Side-chain substitutions in a minibinder against Anaeromyxobacter ester cyclase

The target is an ester cyclase from Anaeromyxobacter: MAVDIKQSHRRLFEEAWTKGNFGVFDEICDRGYRGHDPMTGDTDLEQTRETCRMYRSAFPDVKPTFLGSYADGDTVVTHWRMTGTHRGALMGIEPTGTRCTVEGISLAKFKGGKIVEEWTQWDGLGLLRQLGVAPTAQPGAGARPPETRPHA

The starting minibinder is: SERFKGMTKIEQVMEIAQEKNQNIQKEELAQFVVDQYAQNYREENGGEEGLTEEEQQEIYEYLKGMTFEELTILLVKLQQ

In silico complex, binder last:
């Protein structure tokens, strides 16, 4: 019997984020899916799909790299890095052409071979800083920081 | 605690981490919006009169009720 839940979670990233196959959410996620993300707060499945669509529209070349994958019982934790080039509008930010990199972790709870709940941690402010919208200095300082380059 | 009943240890850690991360990032973004608004206000007034700290705090308290996405959109508009 066994849905390989580590592979299933990875497939969700590859199909939705790399390939733009948003139908994969219906294949891998339960209809009662609940997502938790610091940028959106709590979301249902459709809101999660639309969030993915929004970011992919802004970064059409977005590509995950999997840094680690761990399973314990019905739970998977995936440590990921996303890279992409800012080529579409995002939250009112016109395309900057910037190549961005963010890392995060996502924990998915499976039931009956499908994801019922997922928690994600990533640095949305870090993305805004790479896009030149949020300054690198702490807020309240009144200074405008130099442009930050998201380049290794 | 009853808050975490039925959750594994790692699920509990992620729930706490998500709440903290959401709050920290939103609060920093809200303060960036206040900073930008205060700068725009000063520039519109010839650099001579700025918002008081009390006025800035009042704006901040209003902004805390917004989502990260709403704050981002607002910040971008203020920069244009």
């Amino acid at each position: 019997m066994a849905v390989d839940i580590k592979q299933s979670h990875r497939r969700l990233f590859e199909e939705a984020w790399t390939k733009g196959n948003f139908g994969v959410f219906d294949e891998i996620c339960d209809r009662g899916y609940r997502g938790h993300d610091p940028m959106t707060g709590d979301t249902d499945l459709e809101q999660t799909r639309e969030t993915c669509r929004m970011y992919r529209s802004a970064f059409p070349d977005v590509k995950p790299t999997f840094l680690g994958s761990y399973a314990d019982g019905d739970t998977v934790v995936t440590h990921w890095r996303m890279t992409g080039t800012h080529r579409g509008a995002l939250m009112g930010i016109e395309p900057t052409g910037t190549r961005c990199t963010v890392e995060g972790i996502s924990l998915a709870k499976f039931k009956g071979g499908k994801i019922v709940e997922e928690w994600t941690q990533w640095d949305g402010l870090g993305l805004l800083r790479q896009l030149g919208v949020a300054p690198t200095a702490q807020p309240g300082a009144g200074a405008r920081p130099p442009e930050t380059r998201p380049h290794a | 605690s009853e808050r975490f009943k039925g959750m594994t240890k790692i699920e509990q850690v992620m729930e706490i981490a998500q709440e903290k991360n959401q709050n920290i990032q939103k609060e920093e973004l809200a303060q960036f919006v206040v900073d930008q608004y205060a700068q725009n206000y000063r520039e519109e007034n010839g650099g001579e009169e700025g918002l008081t700290e009390e006025e800035q705090q009042e704006i901040y308290e209003y902004l805390k009720g917004m989502t990260f996405e709403e704050l981002t959109i607002l910040l971008v508009k203020l920069q244009q």

All structures and binding effects described here are predicted by computer, not measured in a laboratory.

Suppose the binder takes E to D at position 15, where its first helix hydrogen-bonds to the target's W119. What happens to binding? It is predicted to improve, making this mutant the best design so far. D15 keeps the bond and also rests against W119, as does binder M7. The shorter side chain may let the helix sit closer.

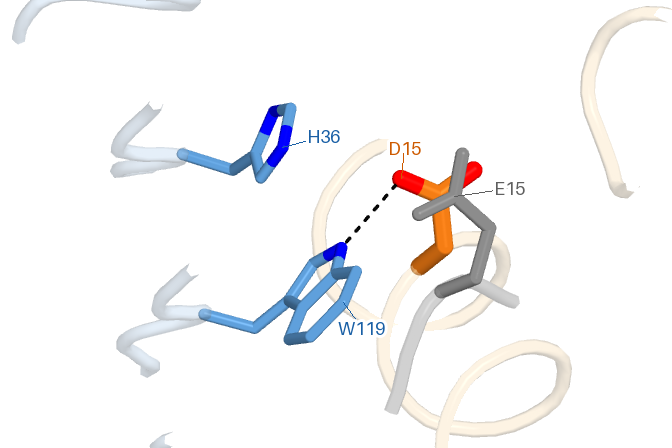
E to D at position 15, with the old side chain gray, the new one orange, and target H36 and W119 blue. In every panel, a dashed line is a polar contact in that particular model; a bond that most other predictions lack is treated as absent in the text.

What is the net effect of Q to S at position 18, where glutamine touches target H36, D37 and Q121 and bonds to the D37 backbone? None is predicted, and the substitution is set aside. Serine only grazes these residues, so the glutamine's contacts seem dispensable.

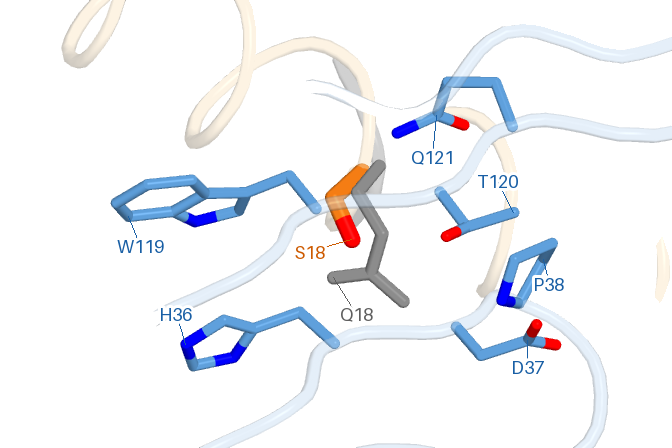
Q to S at position 18, near target H36, D37, W119 and Q121.

Binder Q25, in the first helix, hydrogen-bonds to the target backbone at W122, G124 and L125. Does Q to V at position 25 tighten binding? No, predicted binding is essentially unchanged, and Q25 stays. The binder shifts and valine meets target M39 and L125, perhaps offsetting the lost bonds with nonpolar contact.

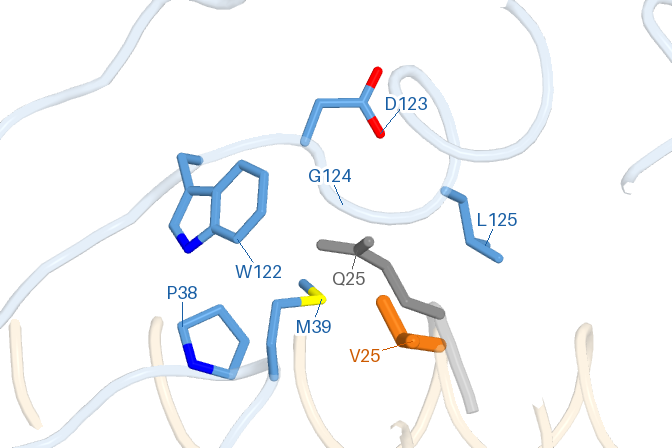
Q to V at position 25, near target M39, W122, G124 and L125.

A mutant combines Q to F at position 25, T to V at 72 and I to F at 73, replacing that backbone-bonding glutamine and third-helix residues touching target M91. Is binding unaffected? No, it is predicted to drop sharply, and the mutant is discarded. Both third-helix positions still touch M91, but F25 lies against target P38, M39 and D123 without the bonds, and the binder moves. The ring may be too bulky, though no substitution is isolated.

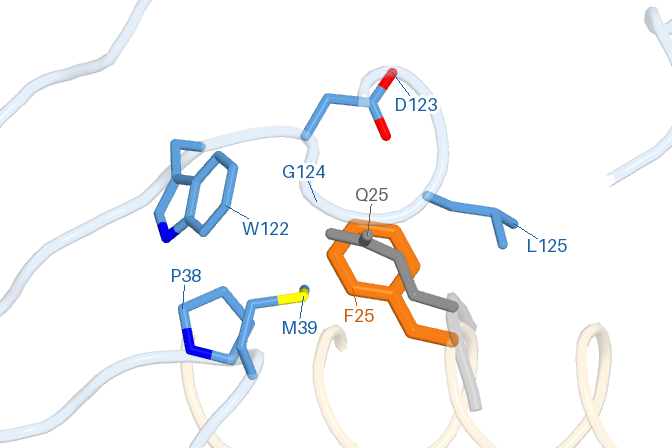
Q to F at position 25, near target P38, M39 and D123.

Is V to R at position 76, where the third helix meets target G92, I93 and V133, likely to make the binder stickier? No, predicted binding is about the same, so valine remains. Arginine retains only the I93 contact, suggesting a tolerant position.

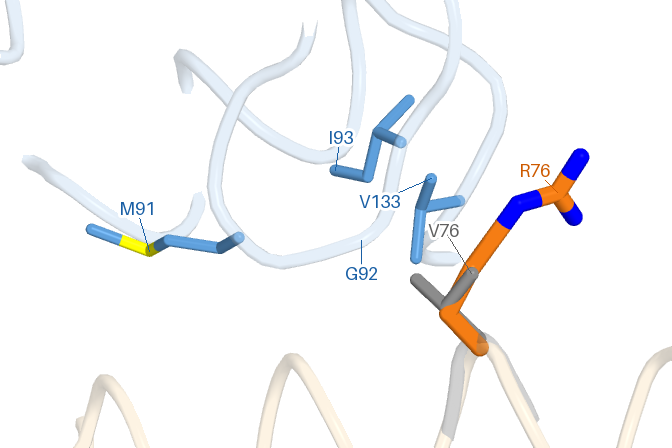
V to R at position 76, near target G92, I93 and V133.

Binder D15 bonds to target W119, E58 grazes target R149, and T72 touches target M91 and L128. Is a mutant with D to M at position 15, E to D at 58 and T to L at 72 better, worse or tied? Far worse in the prediction, and it is dropped. L72 keeps its neighbors and D58 has no stable contact, while M15 loses the hydrogen bond and the binder shifts. That lost bond may contribute.

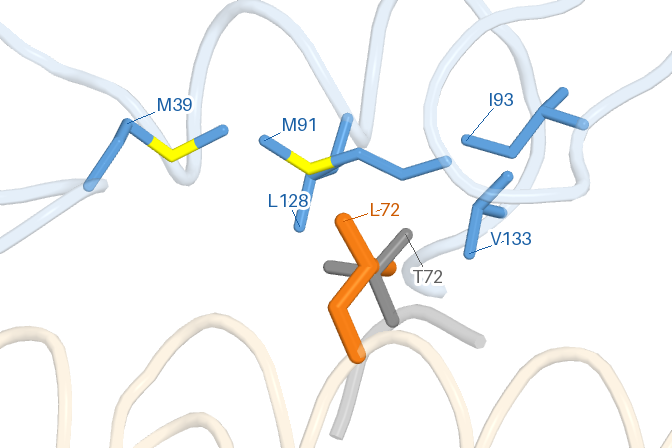
T to L at position 72, near target M91 and L128.

Suppose the binder takes M to F at position 7, Q to V at 22 and V to K at 76, which touch target W119, P38 and the I93 patch respectively. What happens? Predicted binding weakens greatly, and none is kept. The mutant cannot be placed reliably on the target, so contacts offer no explanation.

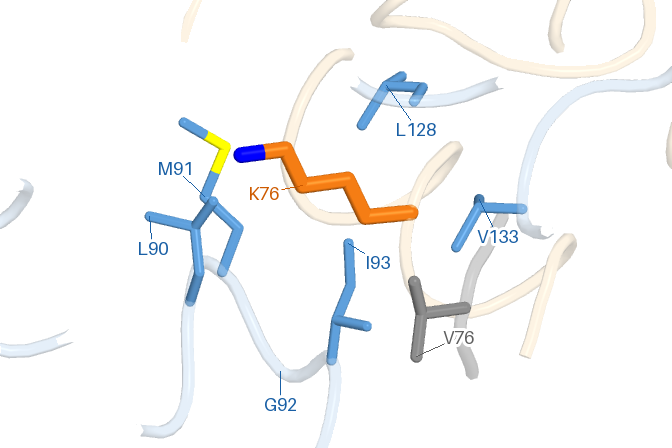
V to K at position 76, overlaid on the earlier design's pose near target G92, I93 and V133.

What is the net effect of Q to M at position 25, replacing the glutamine bonded to the target backbone around G124? A predicted loss, so Q25 stays. Methionine touches target P38, D123 and L125 without those bonds, and binder L29 loses target L125. Since valine is tolerated here, the cost may come from a longer nonpolar chain disturbing nearby packing.

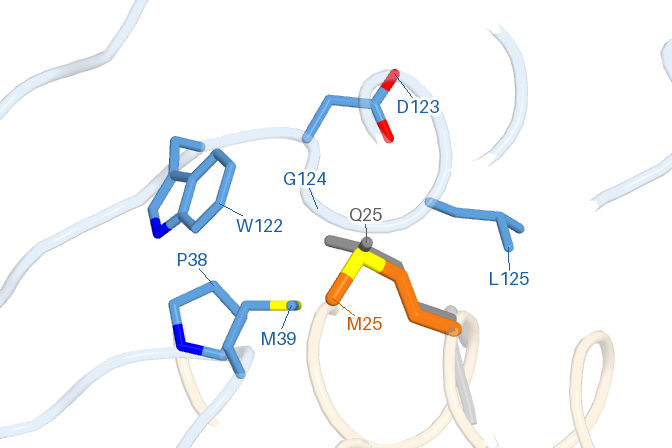
Q to M at position 25, near target P38, D123 and L125.

Binder Y60 has no stable target contact, F68 nestles among target M39, G124, L125 and L128, and Q79 bonds to the target's V133 backbone. Do Y to L at position 60, F to I at 68 and Q to M at 79 tighten binding? No, it is computed to be far weaker, and all are dropped. In a shifted pose, I68 reaches only M39, and M79 touches V133 without bonding. Branched isoleucine may fill its site poorly, though the other substitutions could matter too.

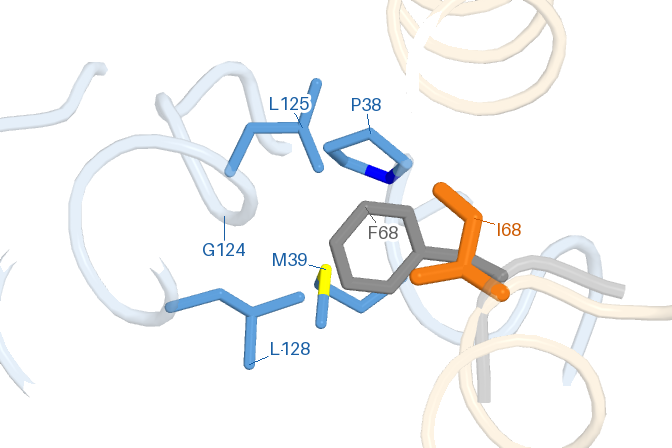
F to I at position 68, near target M39, G124, L125 and L128.

Another mutant has Q to S at position 18, F to I at 32 and F to M at 68. The old residues touch the target around D37, at A134 and P135, and around M39 and L125, respectively. Is binding unaffected? No, it is predicted to rise, giving a new best design so far. I32 keeps P135, M68 trades target L128 for P38, and binder E69 gains a backbone bond to M39. Flexible methionine may help the third helix settle, but only S18 has been tried alone, with no clear effect.

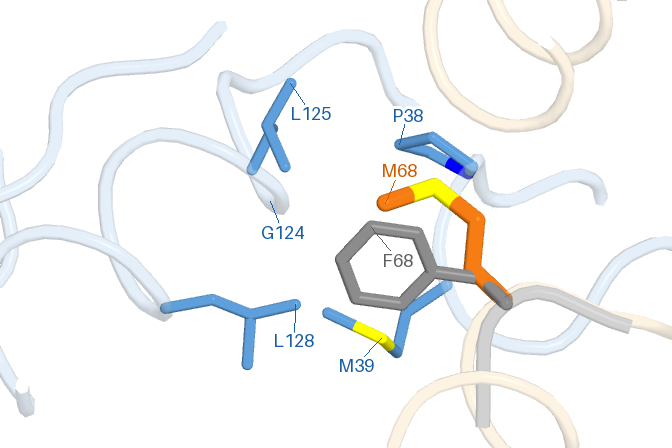
F to M at position 68, near target P38, M39, G124 and L125.

Are Q to R at position 25, M to L at 68 and T to E at 72 likely to make the binder stickier? The first two sites meet target G124 and L125, and the third meets target M91 and L128. No, it is likely far less sticky, and the mutant is discarded. No reliable pose emerges, so a penalty for placing charges against nonpolar surface is only a guess.

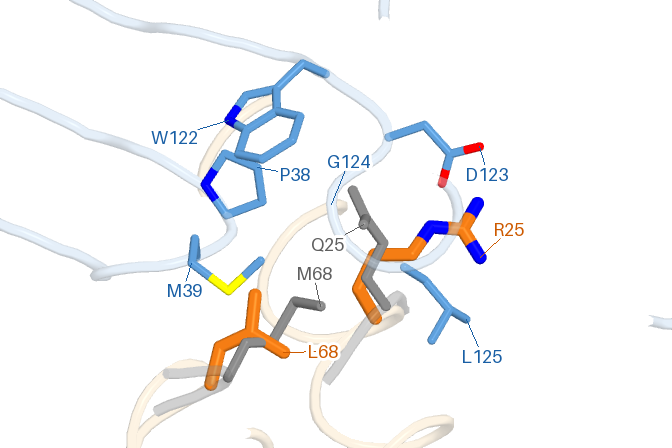
Q to R at position 25 and M to L at 68, overlaid on the earlier design's pose near target M39, G124 and L125.

Binder N21 bonds to target Q121, E28 forms a salt bridge with target R129, and M68 spans target P38, M39, G124 and L125. Is a mutant with N to H at position 21, E to K at 28 and M to R at 68 better, worse or tied? Far worse as modelled, and it is not kept. H21 retains its bond, but the salt bridge disappears and R68 leaves G124 and L125 as the binder shifts. Either new positive charge could be responsible.

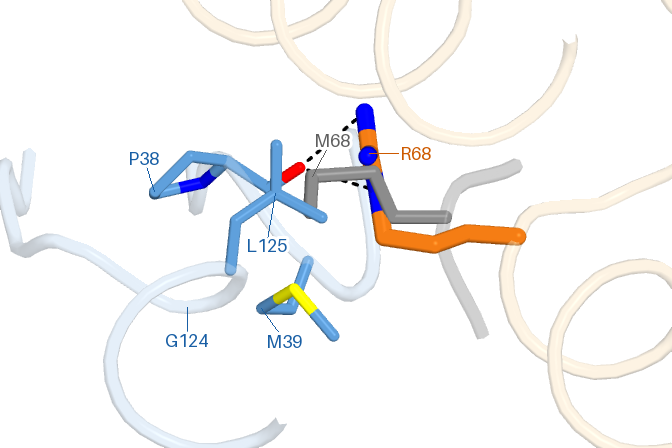
M to R at position 68, near target P38, M39, G124 and L125.

Suppose the binder takes Q to K at position 22, K to T at 26 and E to M at 69. Q22 touches target D37 and P38, K26 has no stable partner, and E69 lies against target M39 and M91. What happens? Binding likely improves, and this becomes the best design so far. K22 touches P38, T26 grazes it, and M69 adds target M54. A nonpolar chain plausibly suits this methionine cluster, though its effect is not isolated.

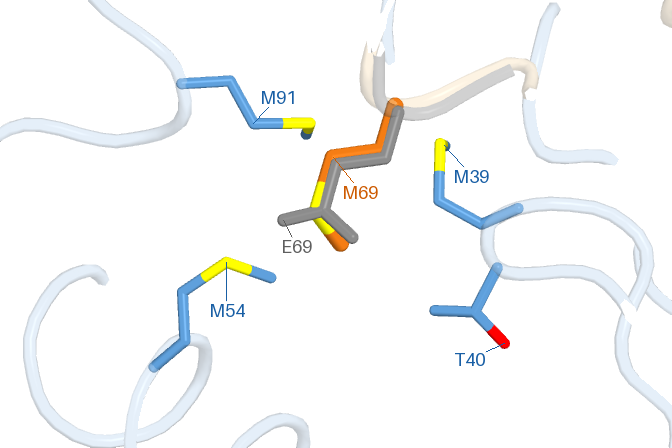
E to M at position 69, near target M39, M54 and M91.

What is the net effect of N to D at position 21, Q to S at 25 and E to G at 53? N21 touches target Q121, Q25 bonds to the target backbone, and E53 makes no lasting contact. A large loss is predicted, and none is retained. Without a dependable pose, the cause remains unclear.

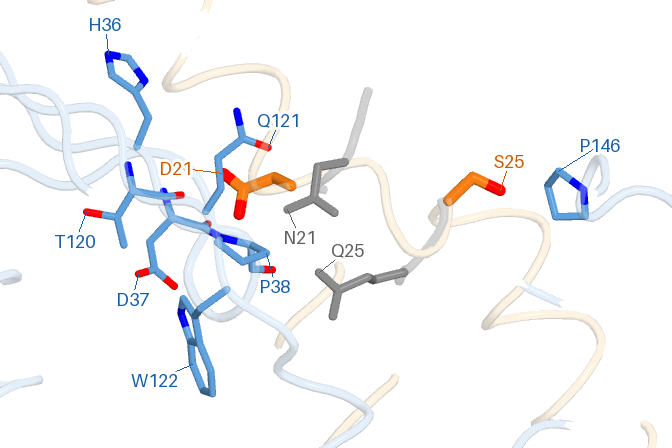
Q to S at position 25 and N to D at 21, overlaid on the earlier design's pose near target P38, Q121 and W122.

Binder E11 pairs with target K109, D15 bonds to target W119, and M69 sits in the methionine cluster. Do E to L at position 11, D to M at 15 and M to F at 69 tighten binding? No, predicted binding is weaker, and the mutant is dropped. F69 keeps the same partners, while L11 turns to target D72 and V77 and M15 touches target L107 and W119. The lost salt bridge and hydrogen bond are plausible causes.

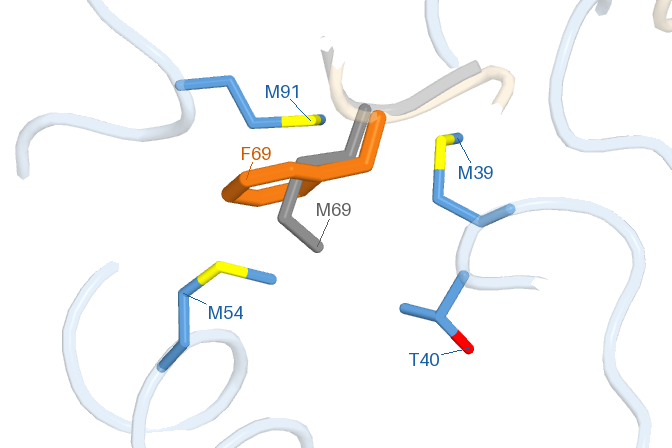
M to F at position 69, near target M39, M54 and M91.

Binder K22 touches target P38, G50 has no stable partner, and I73 touches target M91. Do K to R at position 22, G to S at 50 and I to K at 73 leave binding unaffected? Yes, essentially, in the prediction, and they are not carried forward. K73 still touches M91, and R22 gains a salt bridge to target D42, so the contacts do not explain the tie.

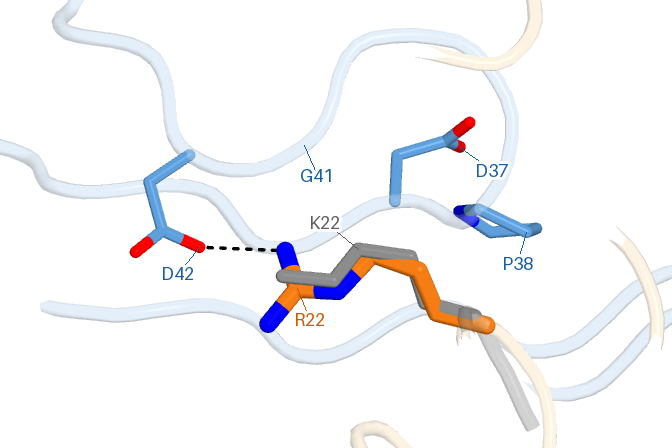
K to R at position 22, near target P38, G41 and D42.

Are N to F at position 21, L to F at 29 and M to Y at 68 likely to make the binder stickier? N21 touches target Q121, while L29 and M68 both meet target L125. No, it is likely much less sticky, and none is kept. The rings reach similar partners, but the binder shifts, loosening its packing on target W119. Their combined bulk may be the cause.

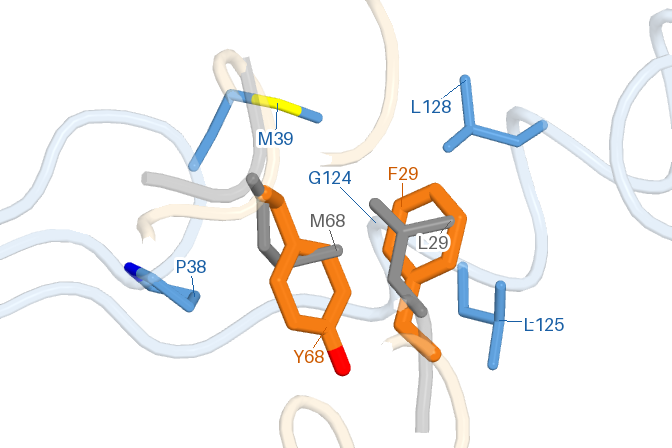
M to Y at position 68 and L to F at 29, near target P38, M39, L125 and L128.

The best design overall, predicted to bind far better than the start, carries D15, S18, K22, T26, I32, M68 and M69: SERFKGMTKIEQVMDIASEKNKNIQTEELAQIVVDQYAQNYREENGGEEGLTEEEQQEIYEYLKGMTMMELTILLVKLQQ

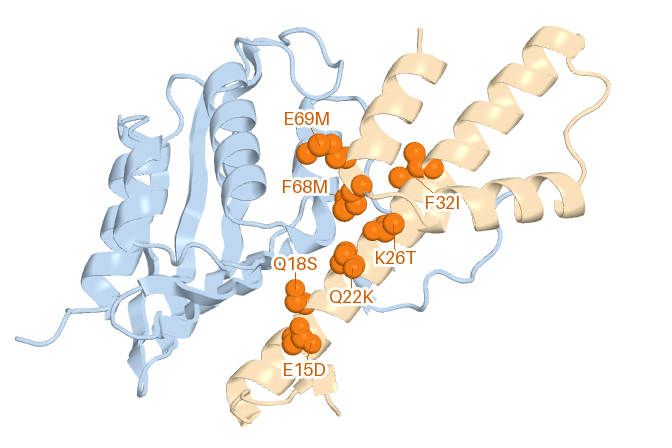
The final complex, with the target pale blue, the binder pale orange and side chains that differ from the start as orange spheres.

Along the binder's first helix, the predictions favor polar anchors: an acid at 11 for target K109, a short aspartate at 15 for target W119, and an acid at 28 for target R129. Glutamine at 25 suits the target backbone around G124, although valine ties with it. Nonpolar packing comes from binder M14 on target L107 and W119, L29 on target L125 and L128, and flexible methionines at 68 and 69 around target M39, with T72 against target M91. Positions 18 and 76 tolerate some change.

The predictions disfavor methionine at 25. Less certainly, because these substitutions come in groups, they also argue against removing the acidic anchors, putting charges at 68 or 72, and crowding positions 21, 25 and 29 with aromatic rings.